The target is a DUF488 domain-containing protein, and the binder is an antibody Fv.

Target sequence: MFKIKRVYDTPSKDDGFRVLVDRIWPRGLSKETARIDLWLREIAPSAGLRKWFGHDPAKWPTFKTRYEKELDSKSALIEELLTLEKNYGIVTLVYGARDTEHNNAVVLKEYLETRKKGRSLNNCSSH

Starting design: VH: QVQLVQSGAEVKKPGASVKVSCKASGYTFTDYSMSWVRQAPGQGLEWMGVIWTDGDTDYAQKLQGRVTMTTDTSTSTAYMELRSLRSDDTAVYYCARLFISTMDVWGQGTTVTVSS VL: DIQMTQSPSSLSASVGDRVTITCRASEDVIKQLSWYQQKPGKAPKLLIYAASRLHTGVPSRFSGSGSGTDFTLTISSLQPEDFATYYCQQSFKTYTFGQGTKLEIK

The two are predicted to dock like this:
């Protein structure tokens, strides 16, 4: 199961394995408070895409499409996240953005769920 | 097979520059970042820096200002240039593919000797 | 920079022994810790990433544990091919290596 959670929200045991998916460490947050298990900065949007987006909701449809295209080039990292989810049961993608609906973790979670379904379909198709 | 093949050994004088190449094969070059690591004779491993897939770079503080890392995606080749060479830059230089912030595939190494 | 200190600096052991190598970070690196094996004249090889995850093709006698500042590499039953130098590396900030641990077979 993949979940998303803002890094500034209180960590919970129900979060399982917590993966920070931002390029930059959250401002004003200690490692002890954040309770991050893995910082996977390589999965984050490129610096150019992040700066261009600037968390502007009007740019969301374009940001989503462009970040999905970047993720197409990160298949090894996607497979690792799927493996972590299999091993830990719950993986929470942790992000810093204030906008809980228009951020990189939302896109990444959707991308992972689609790849998880595609993985199951490929297994069935080998019949 | 995934491979990183580096350029041959170099002998340089102090003050010169060296540019080491690292040609990748067996994987999609643009999908992975590249790191560089050196090892002086009889010493441990020293991280030099990384070039990310988007072309951004991070360098070890000790080398900031003297090192440049680049890629040529048309030839699947990474480059590391070290300028203003000193005798303590004598080392074996490795390129390594970055995976989950770790180096999962390494080049064979390039010996650089800096001597007067 | 984050300093990485390995213990011991060297050790001798017999085939079949359980070997433990430790690595301490000067500050919390969460699970951003990897282990490498290097044989003389060869490039390093990745063994363990994310503190405890075994890299593909690495024998199951290798295991890693720890989080934060204290990490351990364990070889459960030493084999002749395990003669090498072992390095830890943090990847939280600037990717520093430990000084290495030389493992010699008695």
């Amino acid at each position: 199961m993949f979940k998303i959670k803002r890094v500034y929200d209180t960590p919970s045991k129900d979060d399982g394995f917590r993966v920070l998916v931002d390029r930059i460490w959250p401002r004003g947050l200690s490692k002890e408070t954040a309770r991050i298990d893995l910082w996977l900065r390589e999965i984050a949007p490129s610096a150019g895409l992040r700066k261009w987006f600037g968390h502007d909701p009007a740019k969301w449809p374009t940001f989503k499409t462009r970040y999905e295209k970047e993720l197409d080039s990160k298949s090894a990292l996607i497979e690792e996240l799927l493996t972590l989810e299999k091993n830990y049961g719950i993986v929470t993608l942790v992000y810093g953005a204030r906008d809980t609906e228009h951020n990189n973790a939302v896109v990444l979670k959707e991308y992972l769920e689609t790849r998880k379904k595609g993985r199951s379909l490929n297994n069935c198709s080998s019949h | 097979q995934v491979q990183l093949v580096q350029s041959g050994a170099e002998v340089k004088k102090p003050g010169a520059s060296v540019k080491v190449s690292c040609k990748a094969s067996g994987y999609t070059f643009t999908d992975y970042s590249m790191s560089w690591v050196r090892q002086a004779p009889g010493q441990g491993l020293e991280w030099m820096g990384v070039i990310w897939t988007d072309g951004d770079t991070d360098y070890a503080q000790k080398l900031q200002g003297r090192v440049t890392m680049t890629t040529d995606t048309s030839t699947s080749t990474a480059y590391m240039e070290l300028r203003s060479l000193r005798s303590d830059d004598t080392a074996v230089y490795y390129c390594a593919r970055l995976f989950i912030s770790t180096m999962d595939v390494w080049g064979q190494g390039t010996t650089v000797t800096v001597s007067s | 920079d984050i300093q990485m200190t390995q213990s011991p600096s060297s050790l001798s052991a017999s085939v079949g022994d359980r070997v433990t190598i430790t690595c301490r970070a000067s500050e919390d690196v969460i699970k951003q810790l990897s282990w490498y094996q290097q044989k003389p004249g060869k490039a390093p090889k990745l063994l363990i990433y994310a503190a405890s995850r075994l890299h593909t093709g690495v024998p199951s006698r290798f295991s890693g544990s720890g989080s934060g500042t204290d990490f351990t590499l364990t070889i459960s039953s030493l084999q002749p091919e395990d003669f090498a130098t072992y390095y830890c590396q943090q990847s939280f900030k600037t990717y520093t290596f430990g000084q290495g641990t030389k493992l010699e077979i008695k």

The site spans loops (including Arg23, Trp25, Lys31 and Ile36 to Leu40), helical residues (including Arg41, Glu42, Ser73, Ala76 and Glu80) and Phe17 on a strand. H: and L: mark the binder's heavy and light chains, each numbered sequentially; unprefixed residues are the target's. All structures and binding changes here come from computation, not laboratory measurement. Each round modifies the reference, the best design so far, initially the starting one.

## Round 1

Problem: What does L:Y49K/L:R53S do?

Solution: Predicted binding is reduced. Framework L:Tyr49 hydrogen-bonds to Glu80, while L:Arg53 in CDR-L2 forms a salt bridge with it and touches Leu84. Neither replacement holds a steady contact, so lysine's positive charge apparently cannot stand in for this pair.

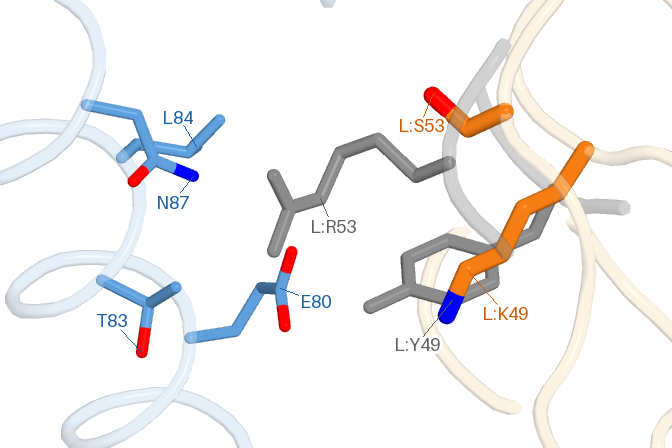
L:Y49K/L:R53S near Glu80 and Leu84, with old side chains gray, new ones orange and target residues blue. Dashes in these pictures mark polar contacts in a single prediction; some don't hold up in repeat predictions, and the text doesn't count them.

## Round 2

Problem: How does H:S101T/L:Q32R fare?

Solution: Predicted binding is greatly reduced, and the binder cannot be placed reliably. In the reference, H:Ser101 in CDR-H3 hydrogen-bonds to Glu42, and L:Gln32 in CDR-L1 to Trp39's backbone. Either larger replacement might crowd these bonds.

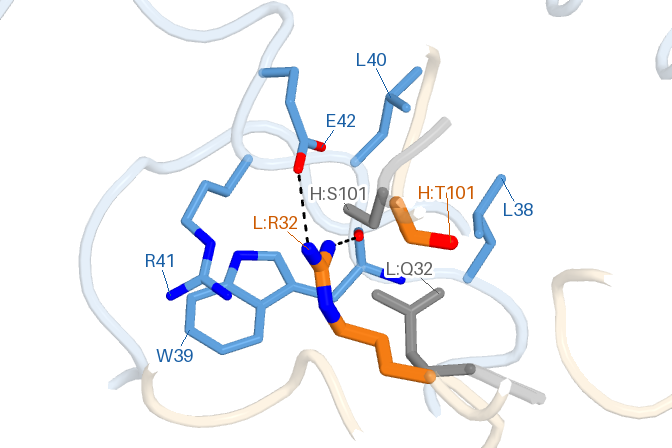
H:S101T/L:Q32R beside Trp39, Arg41 and Glu42.

## Round 3

Problem: What follows from L:Y49S/L:F92E?

Solution: Predicted binding is sharply reduced, leaving the complex's arrangement uncertain. L:Phe92 in CDR-L3 normally nestles against Trp25, Lys31 and Trp39, a largely nonpolar surface that probably suits glutamate poorly. Serine may also be too short to reach Glu80.

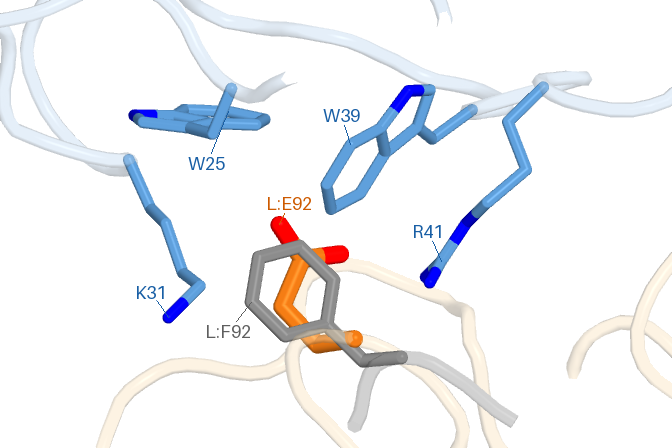
L:F92E with Trp25, Lys31 and Trp39.

## Round 4

Problem: What is the effect of L:A50M/L:R53L in CDR-L2?

Solution: The pair reduces predicted binding. L:Met50 lies against Phe17 and Leu38, where alanine only grazes Leu38, but L:Leu53 loses arginine's contacts with Glu80 and Leu84. The added nonpolar contact seemingly cannot repay the missing salt bridge.

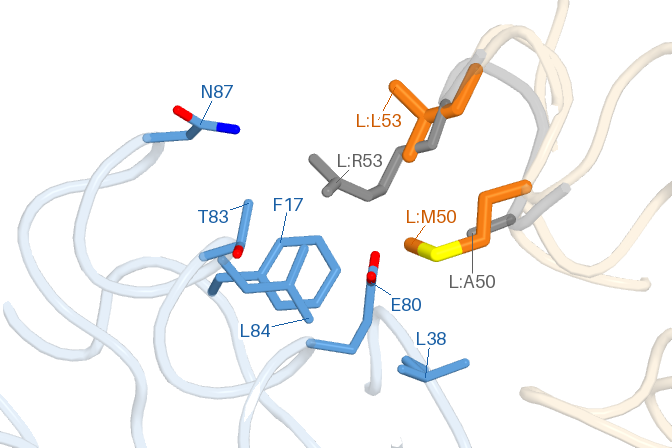
L:A50M/L:R53L near Phe17, Leu38 and Glu80.

## Round 5

Problem: How does H:D54Y/L:I30T compare?

Solution: Predicted binding is reduced. In CDR-H2, tyrosine touches Ser46 and Glu70 but forfeits H:Asp54's salt bridge with Arg23 and hydrogen bond to Ala47's backbone. L:Thr30 gains a bond to Asp37's backbone, while L:Tyr49 loses its bond to Glu80. The losses plausibly outweigh the gains.

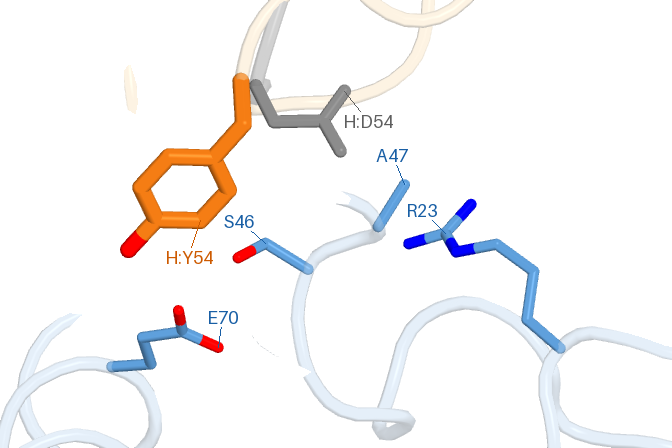
H:D54Y with Arg23, Ser46, Ala47 and Glu70.

## Round 6

Problem: What does H:D31S/H:D58E do?

Solution: Predicted binding is improved, making this the reference. H:Ser31 in CDR-H1 hydrogen-bonds to the backbone of Ser73, a residue aspartate merely rests against. In CDR-H2, H:Glu58 forms a salt bridge with Arg41, where the shorter aspartate has no steady contact. H:Trp52 also meets Arg41, although L:Phe92's backbone bond to it disappears. Either substitution could supply the benefit.

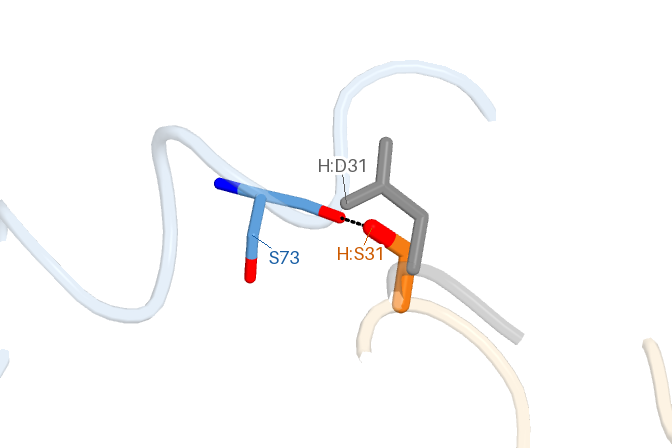
H:D31S beside Ser73.

## Round 7

Problem: What comes of H:Y32W/L:Y49H?

Solution: Predicted binding is reduced. H:Trp32 contacts Ala76 more fully than tyrosine, and L:His49 retains the Glu80 hydrogen bond. The cause may lie elsewhere: L:Lys31 loses a salt bridge with Asp37, and H:Asp54 leaves Ser46. The contacts give no clear explanation.

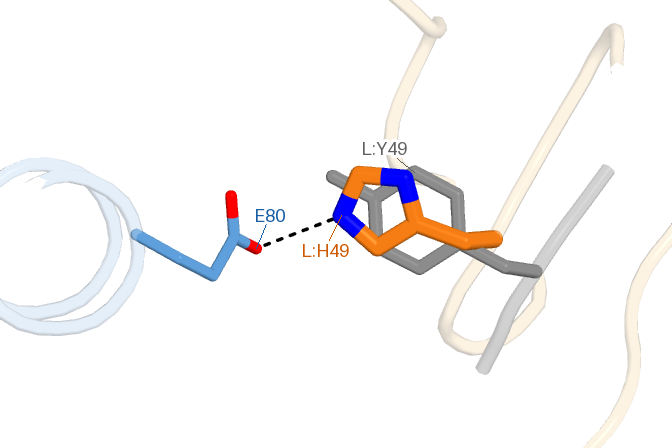
L:Y49H beside Glu80.

## Round 8

Problem: How does H:F99N/H:I100V in CDR-H3 fare?

Solution: A large reduction in predicted binding follows. H:Phe99 covers Ala76 and Leu77, whereas asparagine only brushes Ala76 and Glu42. H:Val100 keeps the backbone bond to Glu42 but trades Leu38 and Leu40 for Leu77. A small polar residue probably covers this nonpolar patch poorly.

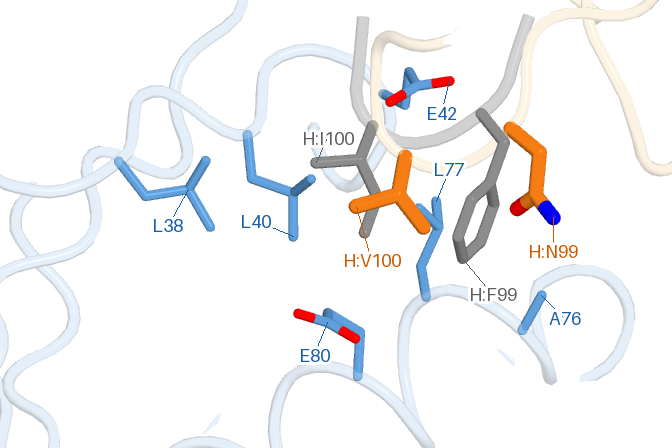
H:F99N/H:I100V among Leu38, Leu40, Ala76 and Leu77.

## Round 9

Problem: What about H:I100V/L:D28E?

Solution: This improves predicted binding and becomes the reference. With H:Phe99 present, valine keeps Leu38, Leu40 and the Glu42 bond, suggesting that asparagine is the main liability in round 8. L:Glu28, like aspartate, contacts Lys31 and sits near the like-charged Glu32. The contacts do not explain the gain, which comes despite losing L:Lys31's salt bridge with Asp37.

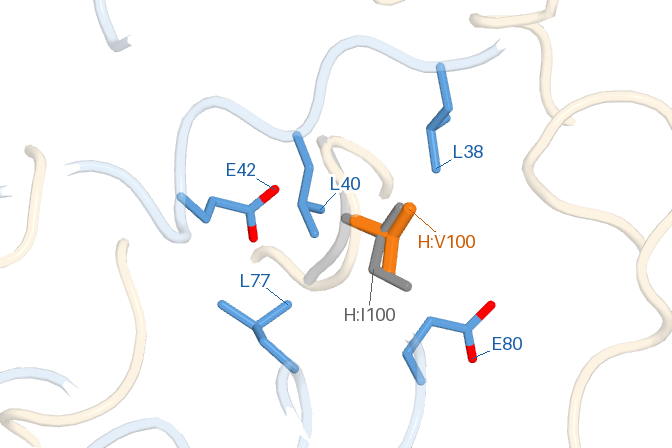
H:I100V with Leu38, Leu40 and Glu42.

## Round 10

Problem: What does H:S31H/L:I30T do?

Solution: Predicted binding is reduced. Histidine touches Ser73 without serine's hydrogen bond. In CDR-L1, the smaller, more polar L:Thr30 keeps Ile36 but leaves Leu38, and H:Val100 loses Leu40. Either substitution could be responsible.

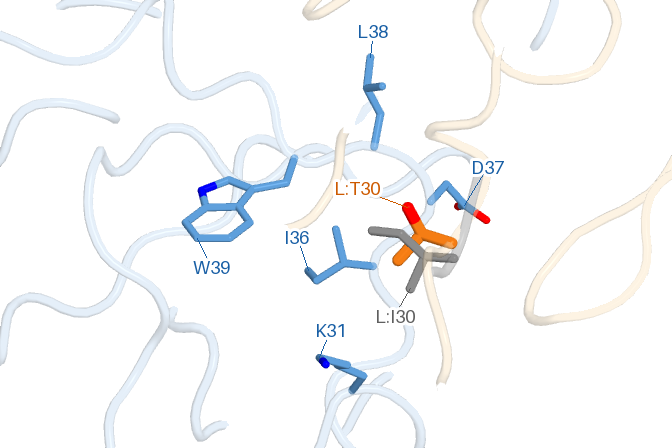
L:I30T near Ile36 and Leu38.

## Round 11

Problem: How does H:Y32R/L:E27Y compare?

Solution: Predicted binding is essentially unchanged, so the reference stays. H:Arg32 makes scant contact with Ala76, while L:Tyr27 replaces glutamate's salt bridge to Lys31 with a hydrogen bond and close packing. That may offset several hydrogen bonds lost elsewhere.

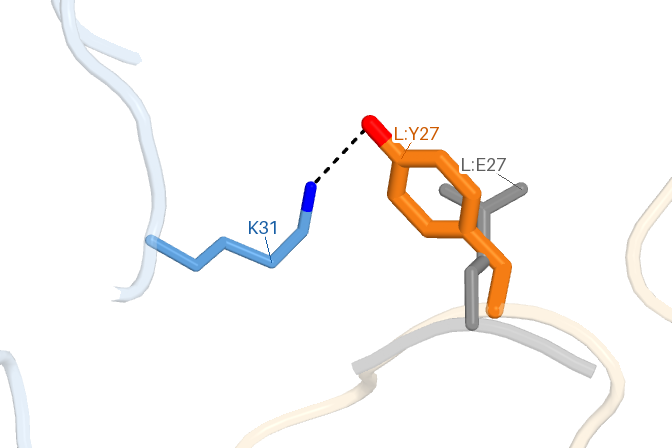
L:E27Y beside Lys31.

## Round 12

Problem: What follows from H:D54N/H:E58G?

Solution: Predicted binding is greatly reduced, with no dependable placement of the binder. The substitutions remove the charges that pair with Arg23 and Arg41. Asparagine resembles aspartate in shape, so lost charge is a likely cause, though glycine might also loosen CDR-H2.

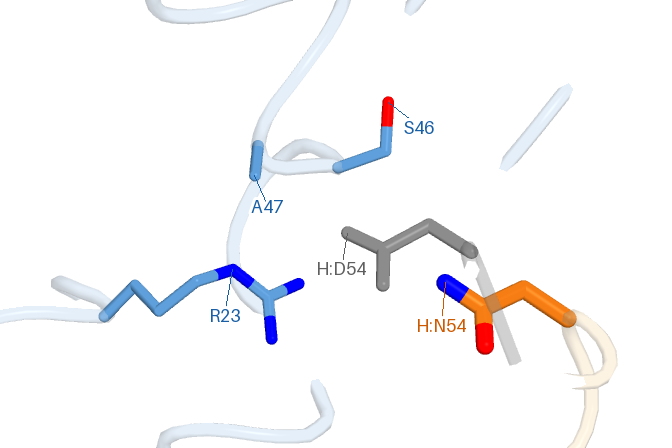
H:D54N with Arg23, Ser46 and Ala47.

## Round 13

Problem: What is the effect of H:L98V/H:F99M?

Solution: The result is reduced predicted binding. H:Val98, like leucine, skims Glu42, and H:Met99 still meets Ala76 and Leu77. However, H:Val100 loses its backbone bond to Glu42, suggesting that the original side chains help position CDR-H3.

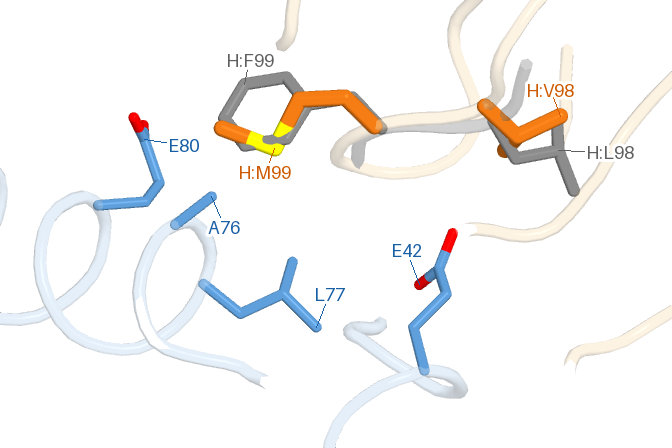
H:L98V/H:F99M near Glu42, Ala76 and Leu77.

## Round 14

Problem: How does H:D56A/L:Y49K fare?

Solution: Predicted binding is reduced. Alanine gives up H:Asp56's salt bridge with Arg23, and L:Lys49 again fails to engage Glu80. H:Ser101 also loses a hydrogen bond to Glu42. The cost is plausibly shared between the chains.

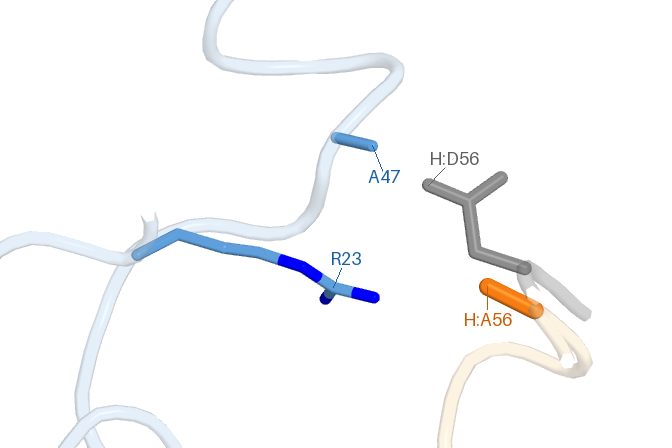
H:D56A beside Arg23 and Ala47.

## Round 15

Problem: What does H:L98Y/L:Q32W do?

Solution: Predicted binding is much reduced. H:Tyr98 presses against Glu42, and L:Trp32 spreads over Trp25, Lys31, Ile36 and Trp39, bonding to Ile36's backbone instead of Trp39's. The binder shifts, and H:Asp54 loses Ser46 and Ala47. The added bulk probably displaces the wider interface.

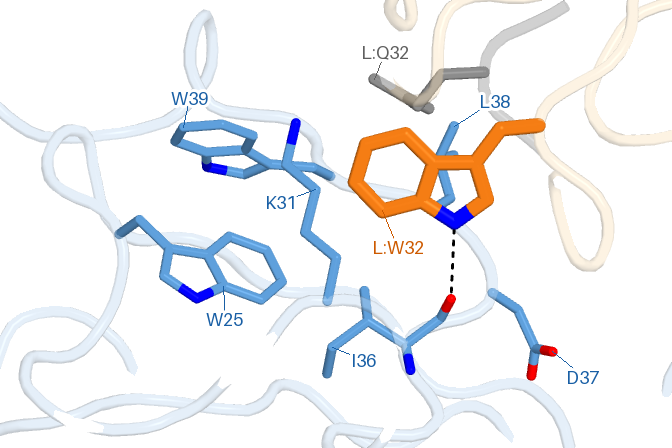
L:Q32W among Trp25, Lys31, Ile36 and Trp39.

## Round 16

Problem: What comes of L:K31R/L:Y49I?

Solution: Predicted binding is reduced. L:Arg31 keeps lysine's contact with Asp37 but not Phe17. Isoleucine, lacking a hydrogen-bonding side chain, loses Glu80, and L:Arg53 leaves Leu84. Nothing new appears to compensate.

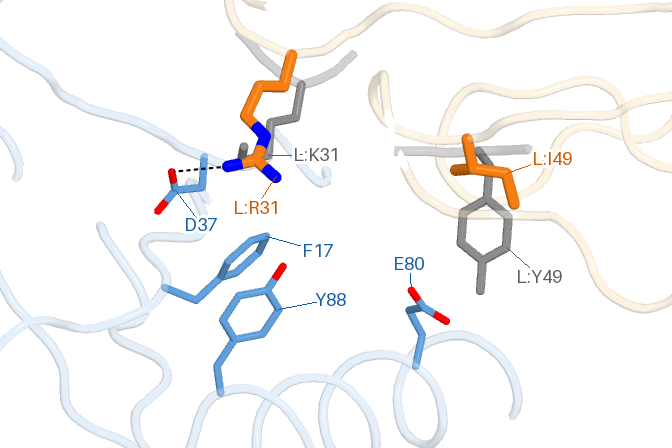
L:K31R/L:Y49I near Phe17, Asp37 and Glu80.

## Round 17

Problem: How does L:I30L/L:Q32N compare?

Solution: Predicted binding is improved, and this becomes the reference. L:Leu30 keeps Ile36 but leaves Leu38, while the shorter L:Asn32 preserves glutamine's packing and hydrogen bond at Trp39. No new contact explains the gain; a better fit of CDR-L1 is one possibility.

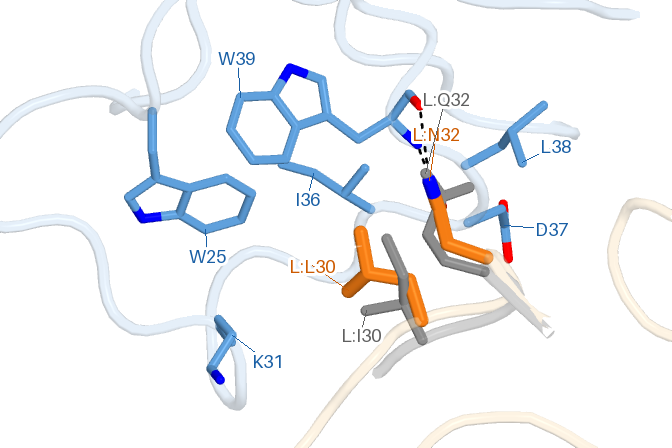
L:I30L/L:Q32N with Ile36, Leu38 and Trp39.

## What the target wants

The best design carries H:D31S/H:D58E/H:I100V/L:D28E/L:I30L/L:Q32N from rounds 6, 9 and 17. Its modelled interface is confident, and its predicted binding is greatly improved over the start.

Final design: VH: QVQLVQSGAEVKKPGASVKVSCKASGYTFTSYSMSWVRQAPGQGLEWMGVIWTDGDTEYAQKLQGRVTMTTDTSTSTAYMELRSLRSDDTAVYYCARLFVSTMDVWGQGTTVTVSS VL: DIQMTQSPSSLSASVGDRVTITCRASEEVLKNLSWYQQKPGKAPKLLIYAASRLHTGVPSRFSGSGSGTDFTLTISSLQPEDFATYYCQQSFKTYTFGQGTKLEIK

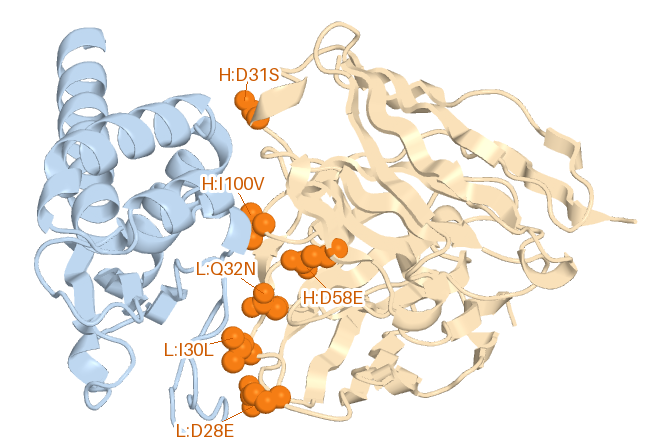
The final complex, with the target pale blue, the binder pale orange and side chains that differ from the start as orange spheres.

Because every round pairs two substitutions, individual preferences remain inferences. The predictions favor acidic H:Asp54, H:Asp56 and H:Glu58 facing Arg23 and Arg41, with L:Tyr49 and L:Arg53 holding Glu80. They favor aromatic rings at H:Phe99, over Ala76 and Leu77, and at L:Phe92, against Trp25 and Trp39. Aliphatic side chains suit H:Val100 by Leu40 and L:Leu30 by Ile36. Compact polar residues suit the hydrogen-bonding positions: H:Ser31 at Ser73, H:Ser101 at Glu42 and L:Asn32 at Trp39.

H:Tyr32 and L:Glu27 appear more tolerant. The predictions argue against neutralizing the CDR-H2 acids, replacing the Glu80 partners, making either phenylalanine polar, or putting threonine at L:30 or bulky residues at L:32.